The target was a probable bacterial nicotinate-nucleotide adenylyltransferase.

Target sequence: MIRLGMFGGTFDPVHYGHLKPLEAARRELELDRILMLPNPQPPHKEHLVLTPYAHRKKMLQLALAEFPRLECADFEESAVGPAYTSDTVRRIIAILPPKERELWLIIGADSLLEMPLWHDPEAIFRDTKIAVLPRPRVNLEDARPDYKARVRILNTPLVDISATQIRESIKGGAVSSRLLPRSVLEYIRTNKLYEN

Starting minibinder sequence: GLERRLRRLFEAVYEAVAEGRTDGLYRDFKAIRYFAQDHIGEEEYNAFLREFLAVKESKAAETPEEKKQRLARVVRKYYRESLRLLREKMQ

Predicted structure:
Amino acid sequence: MIRLGMFGGTFDPVHYGHLKPLEAARRELELDRILMLPNPQPPHKEHLVLTPYAHRKKMLQLALAEFPRLECADFEESAVGPAYTSDTVRRIIAILPPKERELWLIIGADSLLEMPLWHDPEAIFRDTKIAVLPRPRVNLEDARPDYKARVRILNTPLVDISATQIRESIKGGAVSSRLLPRSVLEYIRTNKLYEN
Amino acid sequence: GLERRLRRLFEAVYEAVAEGRTDGLYRDFKAIRYFAQDHIGEEEYNAFLREFLAVKESKAAETPEEKKQRLARVVRKYYRESLRLLREKMQ
């Protein structure tokens, strides 16, 4: 039996606001691994300011040296156009027989609030268990009650770090290694990311 | 610029509402959330999401056309507010 988590994000850049709650979620759910799934470039050209996928993936890989049971996976790397969560889940299921796996989709509380807008959430509930990371300033009482009743709300730490905070701090010339792994910070500096 | 990007993001939601398509808007709303996190404020996005879903899922006695008009008004309201906030930050 393989107990596997999946967490999607932009990771622009990855930081301890991702990593610490996810490691705690892995322990609470007793998962063997969490697959970290960096999102491909979004289809709208206004999102071309998003750091290229190769950089985001590399930063994630560097960060995960500190978290050996969180693994970078690229099931969405070859996707053309929008990548739906249900498509990614289907790809993972195709390579793992059902009786040899227990699959958890891990989402932030903000994504739970957006679930009424998802494309076909019933498919995701059918194929996975859903766990929710509490997030700073997100009120779980705003979630639709029937969806809230079907997910597992985790007791993971609230780590108030955001990629926007980090990008603004780098632009201002002062960023703390307490916000993200030192290896990621060194990569950002070497590649001059976020300086404008 | 940023004002054009904001307009296009809200136009995508507005056009879907006008066509009676209110399921599967996740990607459009997520794009607005990412824009708001960087340029507006996440609290404004959360207010938009809350009010939009309250109307979308309302059980009020109304025709489909009336619901479309209510949703369209929510989209216009939050576009105007977001534009105001964006302009204040840009000075």

All structures and outcomes here were predicted by computation, and none was tested experimentally.

Applied to the starting design, R33L and E57F were predicted to disfavor binding strongly. Binder Arg33, on helix 2, had formed salt bridges with target Asp110 and Glu114, while binder Glu57, on helix 3, had paired with target Arg144. Hydrophobic replacements could not supply those charges, which probably explained why this candidate could not be placed reliably on the target.

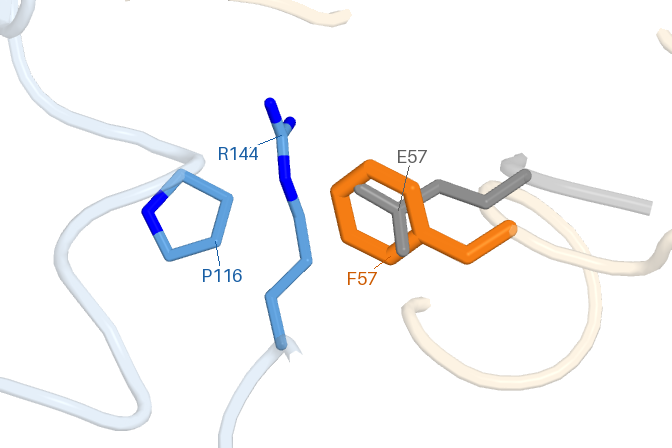
The E57F swap near target Pro116 and Arg144, with the old side chain gray, the new one orange and target residues blue. Here and below, any dashes link polar atoms that lie close in one sampled model; the text follows the consensus of the predictions, so the two can differ.

Following L9F and Y26G, predicted affinity increased over the start, and this candidate became the incumbent. On helix 1, binder Phe9 rested against target His44 and His47, where leucine had only grazed His47. Binder Gly26, on helix 2, gave up the tyrosine's packing against target Leu117 and Trp118 but kept its backbone hydrogen bond to Leu117. Either the added aromatic contact or reduced bulk beside that bond could have helped.

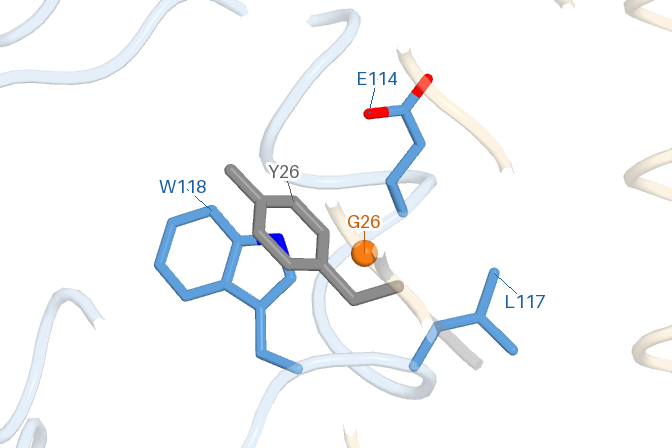
The Y26G swap with target Glu114, Leu117 and Trp118.

The computed effect of F9L and L25I on binding was positive, and both were carried forward. Restoring binder Leu9 surrendered the ring's histidine contacts. In the loop before helix 2, binder Ile25 retained a backbone hydrogen bond to target Leu117 and added packing against it. That snugger fit plausibly helped, although neither swap was tried alone.

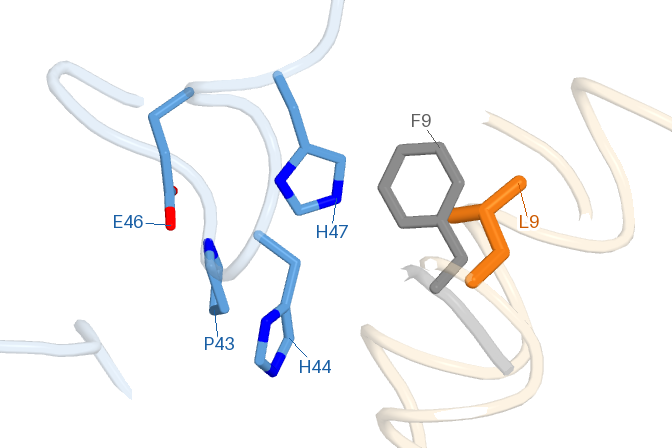
The F9L swap with target Pro43, His44, Glu46 and His47.

D23P and E57R appeared to impair modelled binding, so the incumbent stayed. Binder Asp23, a loop residue, had only brushed target Pro116, Leu117 and Trp118, and proline brushed just Leu117. Binder Arg57 replaced the salt bridge to target Arg144 with a nearby like charge, a plausible cost. Binder Arg27 also lost its hydrogen bond to the backbone of target Ala83.

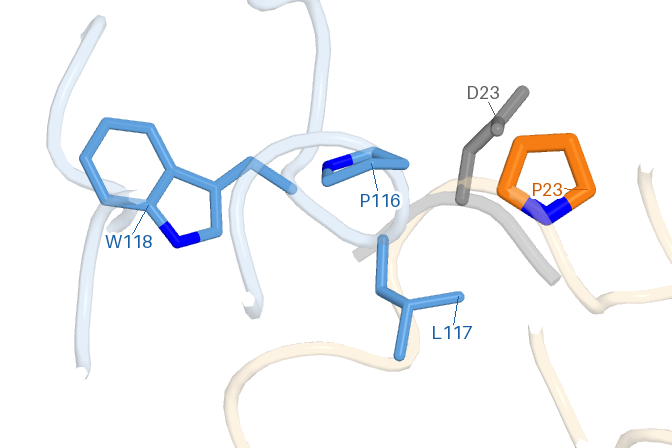
The D23P swap with target Pro116, Leu117 and Trp118.

For the candidate with D23I and L49W, predicted affinity sank far below the incumbent's. Binder Leu49, on helix 3, had nestled against target Leu113 and Glu114, whereas binder Asp23 was peripheral. Tryptophan may have been too bulky for the leucine's place, but no dependable arrangement of the complex emerged to show this.

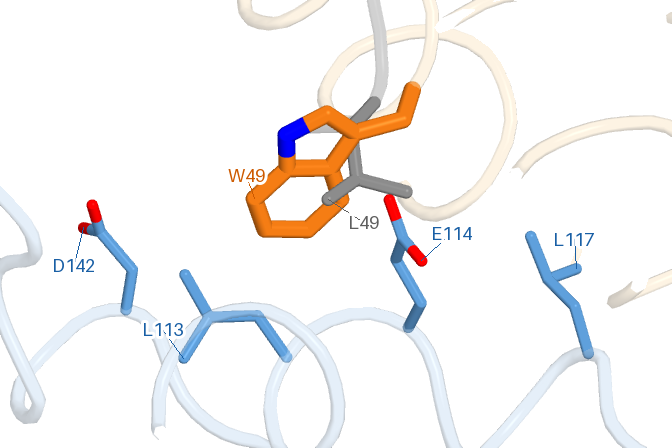
The L49W swap with target Leu113, Glu114, Leu117 and Asp142.

With K30G and L49A, computed binding came out weaker than the incumbent's. Binder Ala49 no longer reached target Leu113 and scarcely met Glu114, while binder Gly30 lost a faint contact with that glutamate and may have loosened helix 2. New contacts elsewhere, including a salt bridge from binder Asp28 to target Lys45, evidently did not compensate.

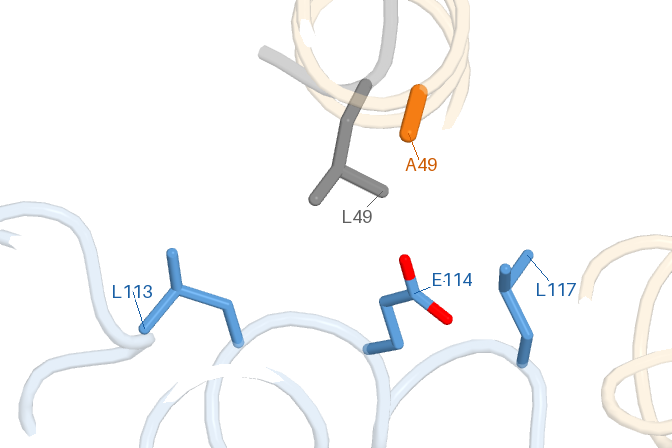
The L49A swap with target Leu113, Glu114 and Leu117.

Applied to the incumbent, G24L and L49W were predicted to disfavor binding heavily. Binder Trp49 spread across target Leu113, Glu114, Pro116 and Leu117, but the binder shifted. Its Leu24 lay against target Pro82 and Tyr84, and its residues 24 to 26 all lost their backbone hydrogen bonds to target Leu117. Added bulk at either position could have forced the move, and the extra packing seemed a poor trade for backbone pairing.

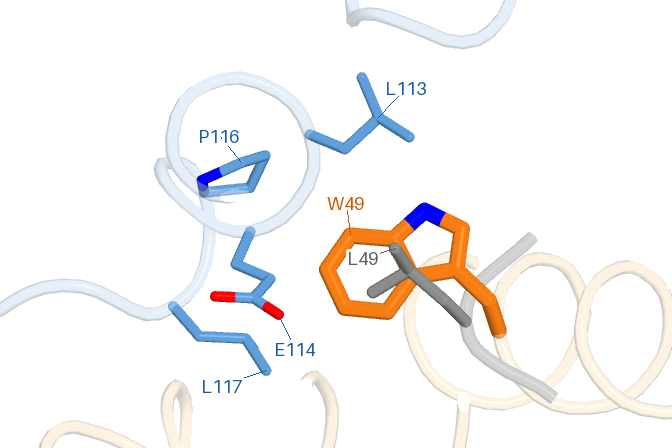
The L49W swap with target Leu113, Glu114, Pro116 and Leu117.

Following D38N and E57D, predicted affinity was maintained, and the incumbent was kept. Binder Asn38, on helix 2, hydrogen-bonded to target Thr164 as aspartate had, and binder Asp57 still paired with target Arg144. These conservative swaps apparently preserved what mattered, although binder Lys56 now sat near the like charge of that arginine.

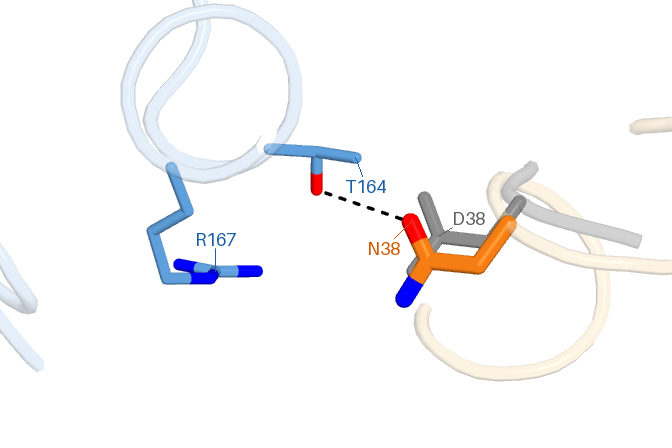
The D38N swap with target Thr164 and Arg167.

The modelled effect of D28A and K30N on binding was negative. Alanine could not make the hydrogen bond that binder Asp28, on helix 2, had formed with target His44. Binder Asn30 remained as marginal to target Glu114 as lysine had been, so the lost polar contact was the likelier cause.

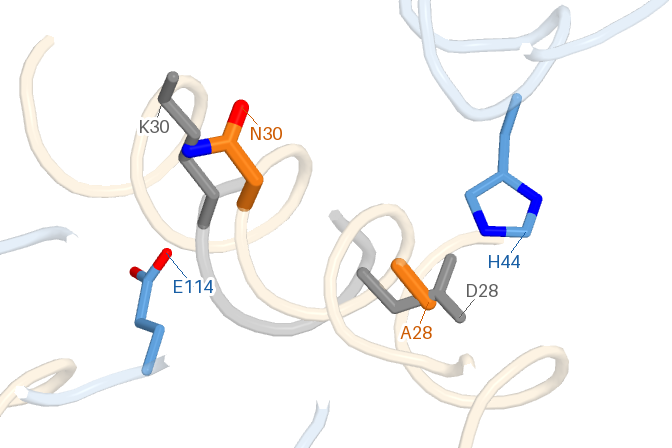
The K30N and D28A swaps with target His44 and Glu114.

F29L and Y45R appeared to impair predicted binding severely, leaving no trustworthy placement on the target. Binder Phe29, on helix 2, had leaned on target Leu117, and binder Tyr45, on helix 3, had hydrogen-bonded to target Glu114. Arginine could in principle have paired with that glutamate, but losing either aromatic ring may have disturbed the binding face.

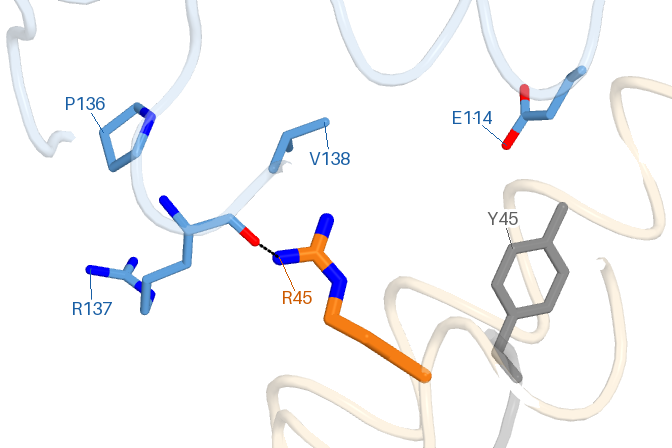
The Y45R swap with target Glu114, Pro136, Arg137 and Val138.

The expected affinity of the G26A and A61K candidate stayed level with the incumbent's, and neither swap was kept. Binder Ala26 preserved the backbone bond to target Leu117 and added packing against Leu117 and Trp118, while binder loop position 61 made no lasting target contact either way. A methyl group thus seemed tolerated at position 26, without clear benefit.

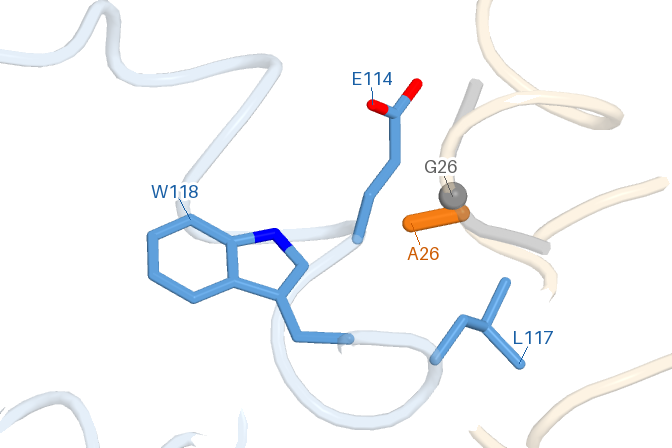
The G26A swap with target Glu114, Leu117 and Trp118.

With R27G and Y34L, predicted binding came out stronger, making this candidate the incumbent. On helix 2, binder Gly27 shed the arginine's contacts with target Pro43, Pro82, Ala83 and Tyr84. Binder Leu34 settled against target Leu48, whereas tyrosine had lacked a steady partner in the previous incumbent. Binder Lys30 gained a hydrogen bond to target Asn39, and binder Arg5 and Glu57 gained packing against target Val49 and Arg144, respectively. Trimming large side chains may have let the binder seat better.

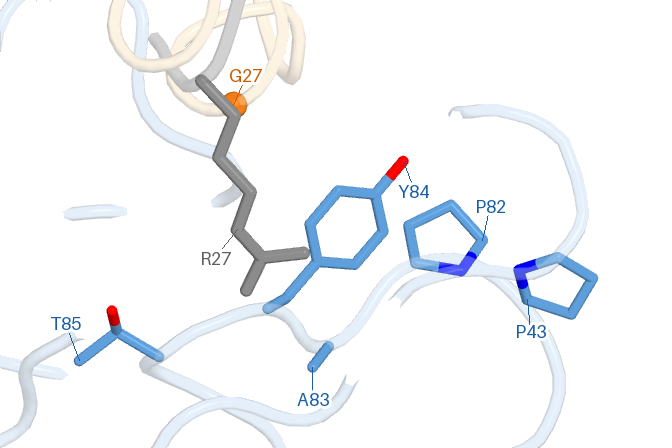
The R27G swap with target Pro43, Pro82, Ala83 and Tyr84.

Applied to the new incumbent, A31F and Q37T were computed to be binding-neutral and were not retained. On helix 2, binder Phe31 extended the alanine's contact with target Leu48 to Pro42 and Leu50, while binder position 37 still only skimmed target Thr164. Binder Glu57 lost its packing against target Arg144, perhaps offsetting any gain.

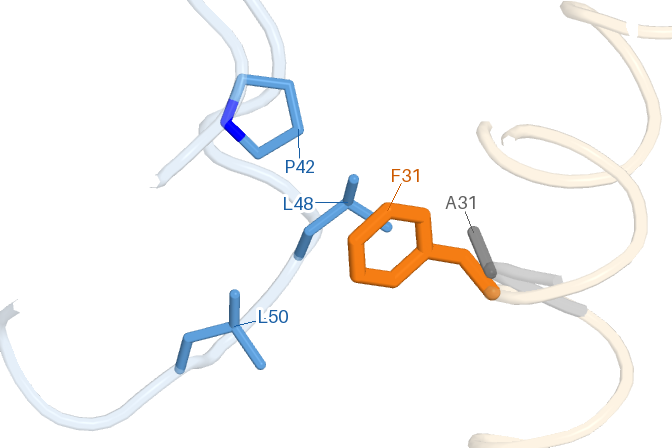
The A31F swap with target Pro42, Leu48 and Leu50.

Following F29L and E57D, predicted affinity decreased sharply from the incumbent's. Binder Leu29 still lay against target Leu117, but the shorter binder Asp57 lost the salt bridge and packing with target Arg144. E57D had been tolerated when that bridge survived, whereas both candidates carrying F29L fared much worse. The missing ring was therefore a suspect, though the broken bridge may have contributed.

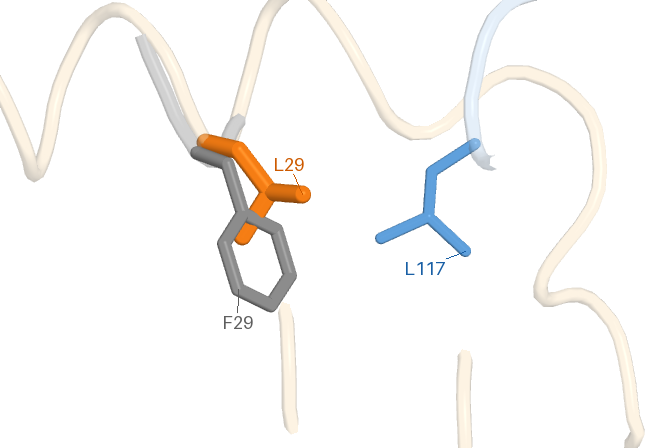
The F29L swap with target Leu117.

The predicted effect of R5Q and L34K on binding was neutral, so the incumbent stood. On helix 1, binder Gln5 traded a hydrogen bond to the backbone of target His47 and contact with Val49 for packing against His47 and Leu48. Binder Lys34 left target Leu48 and hardly reached Thr10. This suggested that the leucine's contact was dispensable, or that the glutamine made up for it.

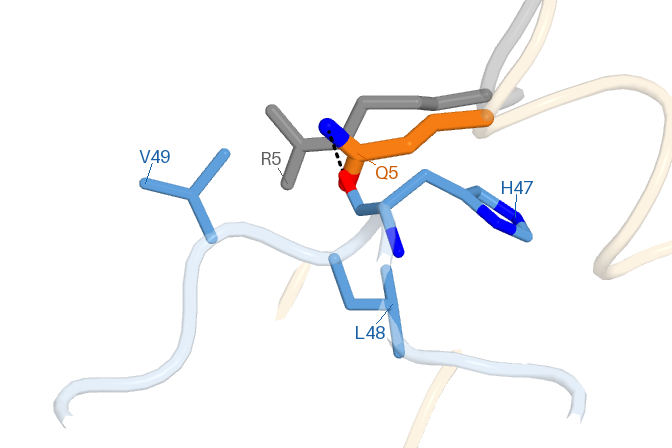
The R5Q swap with target His47, Leu48 and Val49.

The best design overall carried L25I, Y26G, R27G and Y34L, and was predicted to bind far better than the start.

Final sequence: GLERRLRRLFEAVYEAVAEGRTDGIGGDFKAIRLFAQDHIGEEEYNAFLREFLAVKESKAAETPEEKKQRLARVVRKYYRESLRLLREKMQ

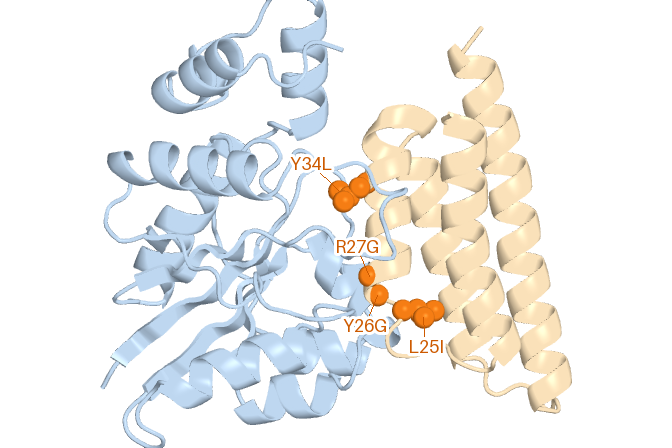
The whole final complex, with the target pale blue, the binder pale orange and side chains that differ from the start as orange spheres.

Taken together, the predictions favored a binder built around target Leu117, holding its backbone through binder residues 24 to 26 and surrounding its side chain with binder Ile25, Phe29, Phe52, Leu53 and Lys56. The preferred binders had glycine at 24 and 27, glycine or alanine at 26, an aromatic ring at 29 and a medium-sized hydrophobic leucine at 49.

Around that center, they favored complementary polar groups: binder Arg33 facing target Asp110 and Glu114, binder Tyr45 facing target Glu114, binder Asp28 near target His44 and Lys45, and an acid at binder position 57 able to reach target Arg144. Binder positions 5, 31, 34, 37, 38 and 61 tolerated some variation. Because swaps came in pairs, individual preferences remained inferences, but the predictions argued against adding bulk at 24, enlarging or shrinking Leu49, removing the rings at 29 and 45, and erasing or reversing the paired charges.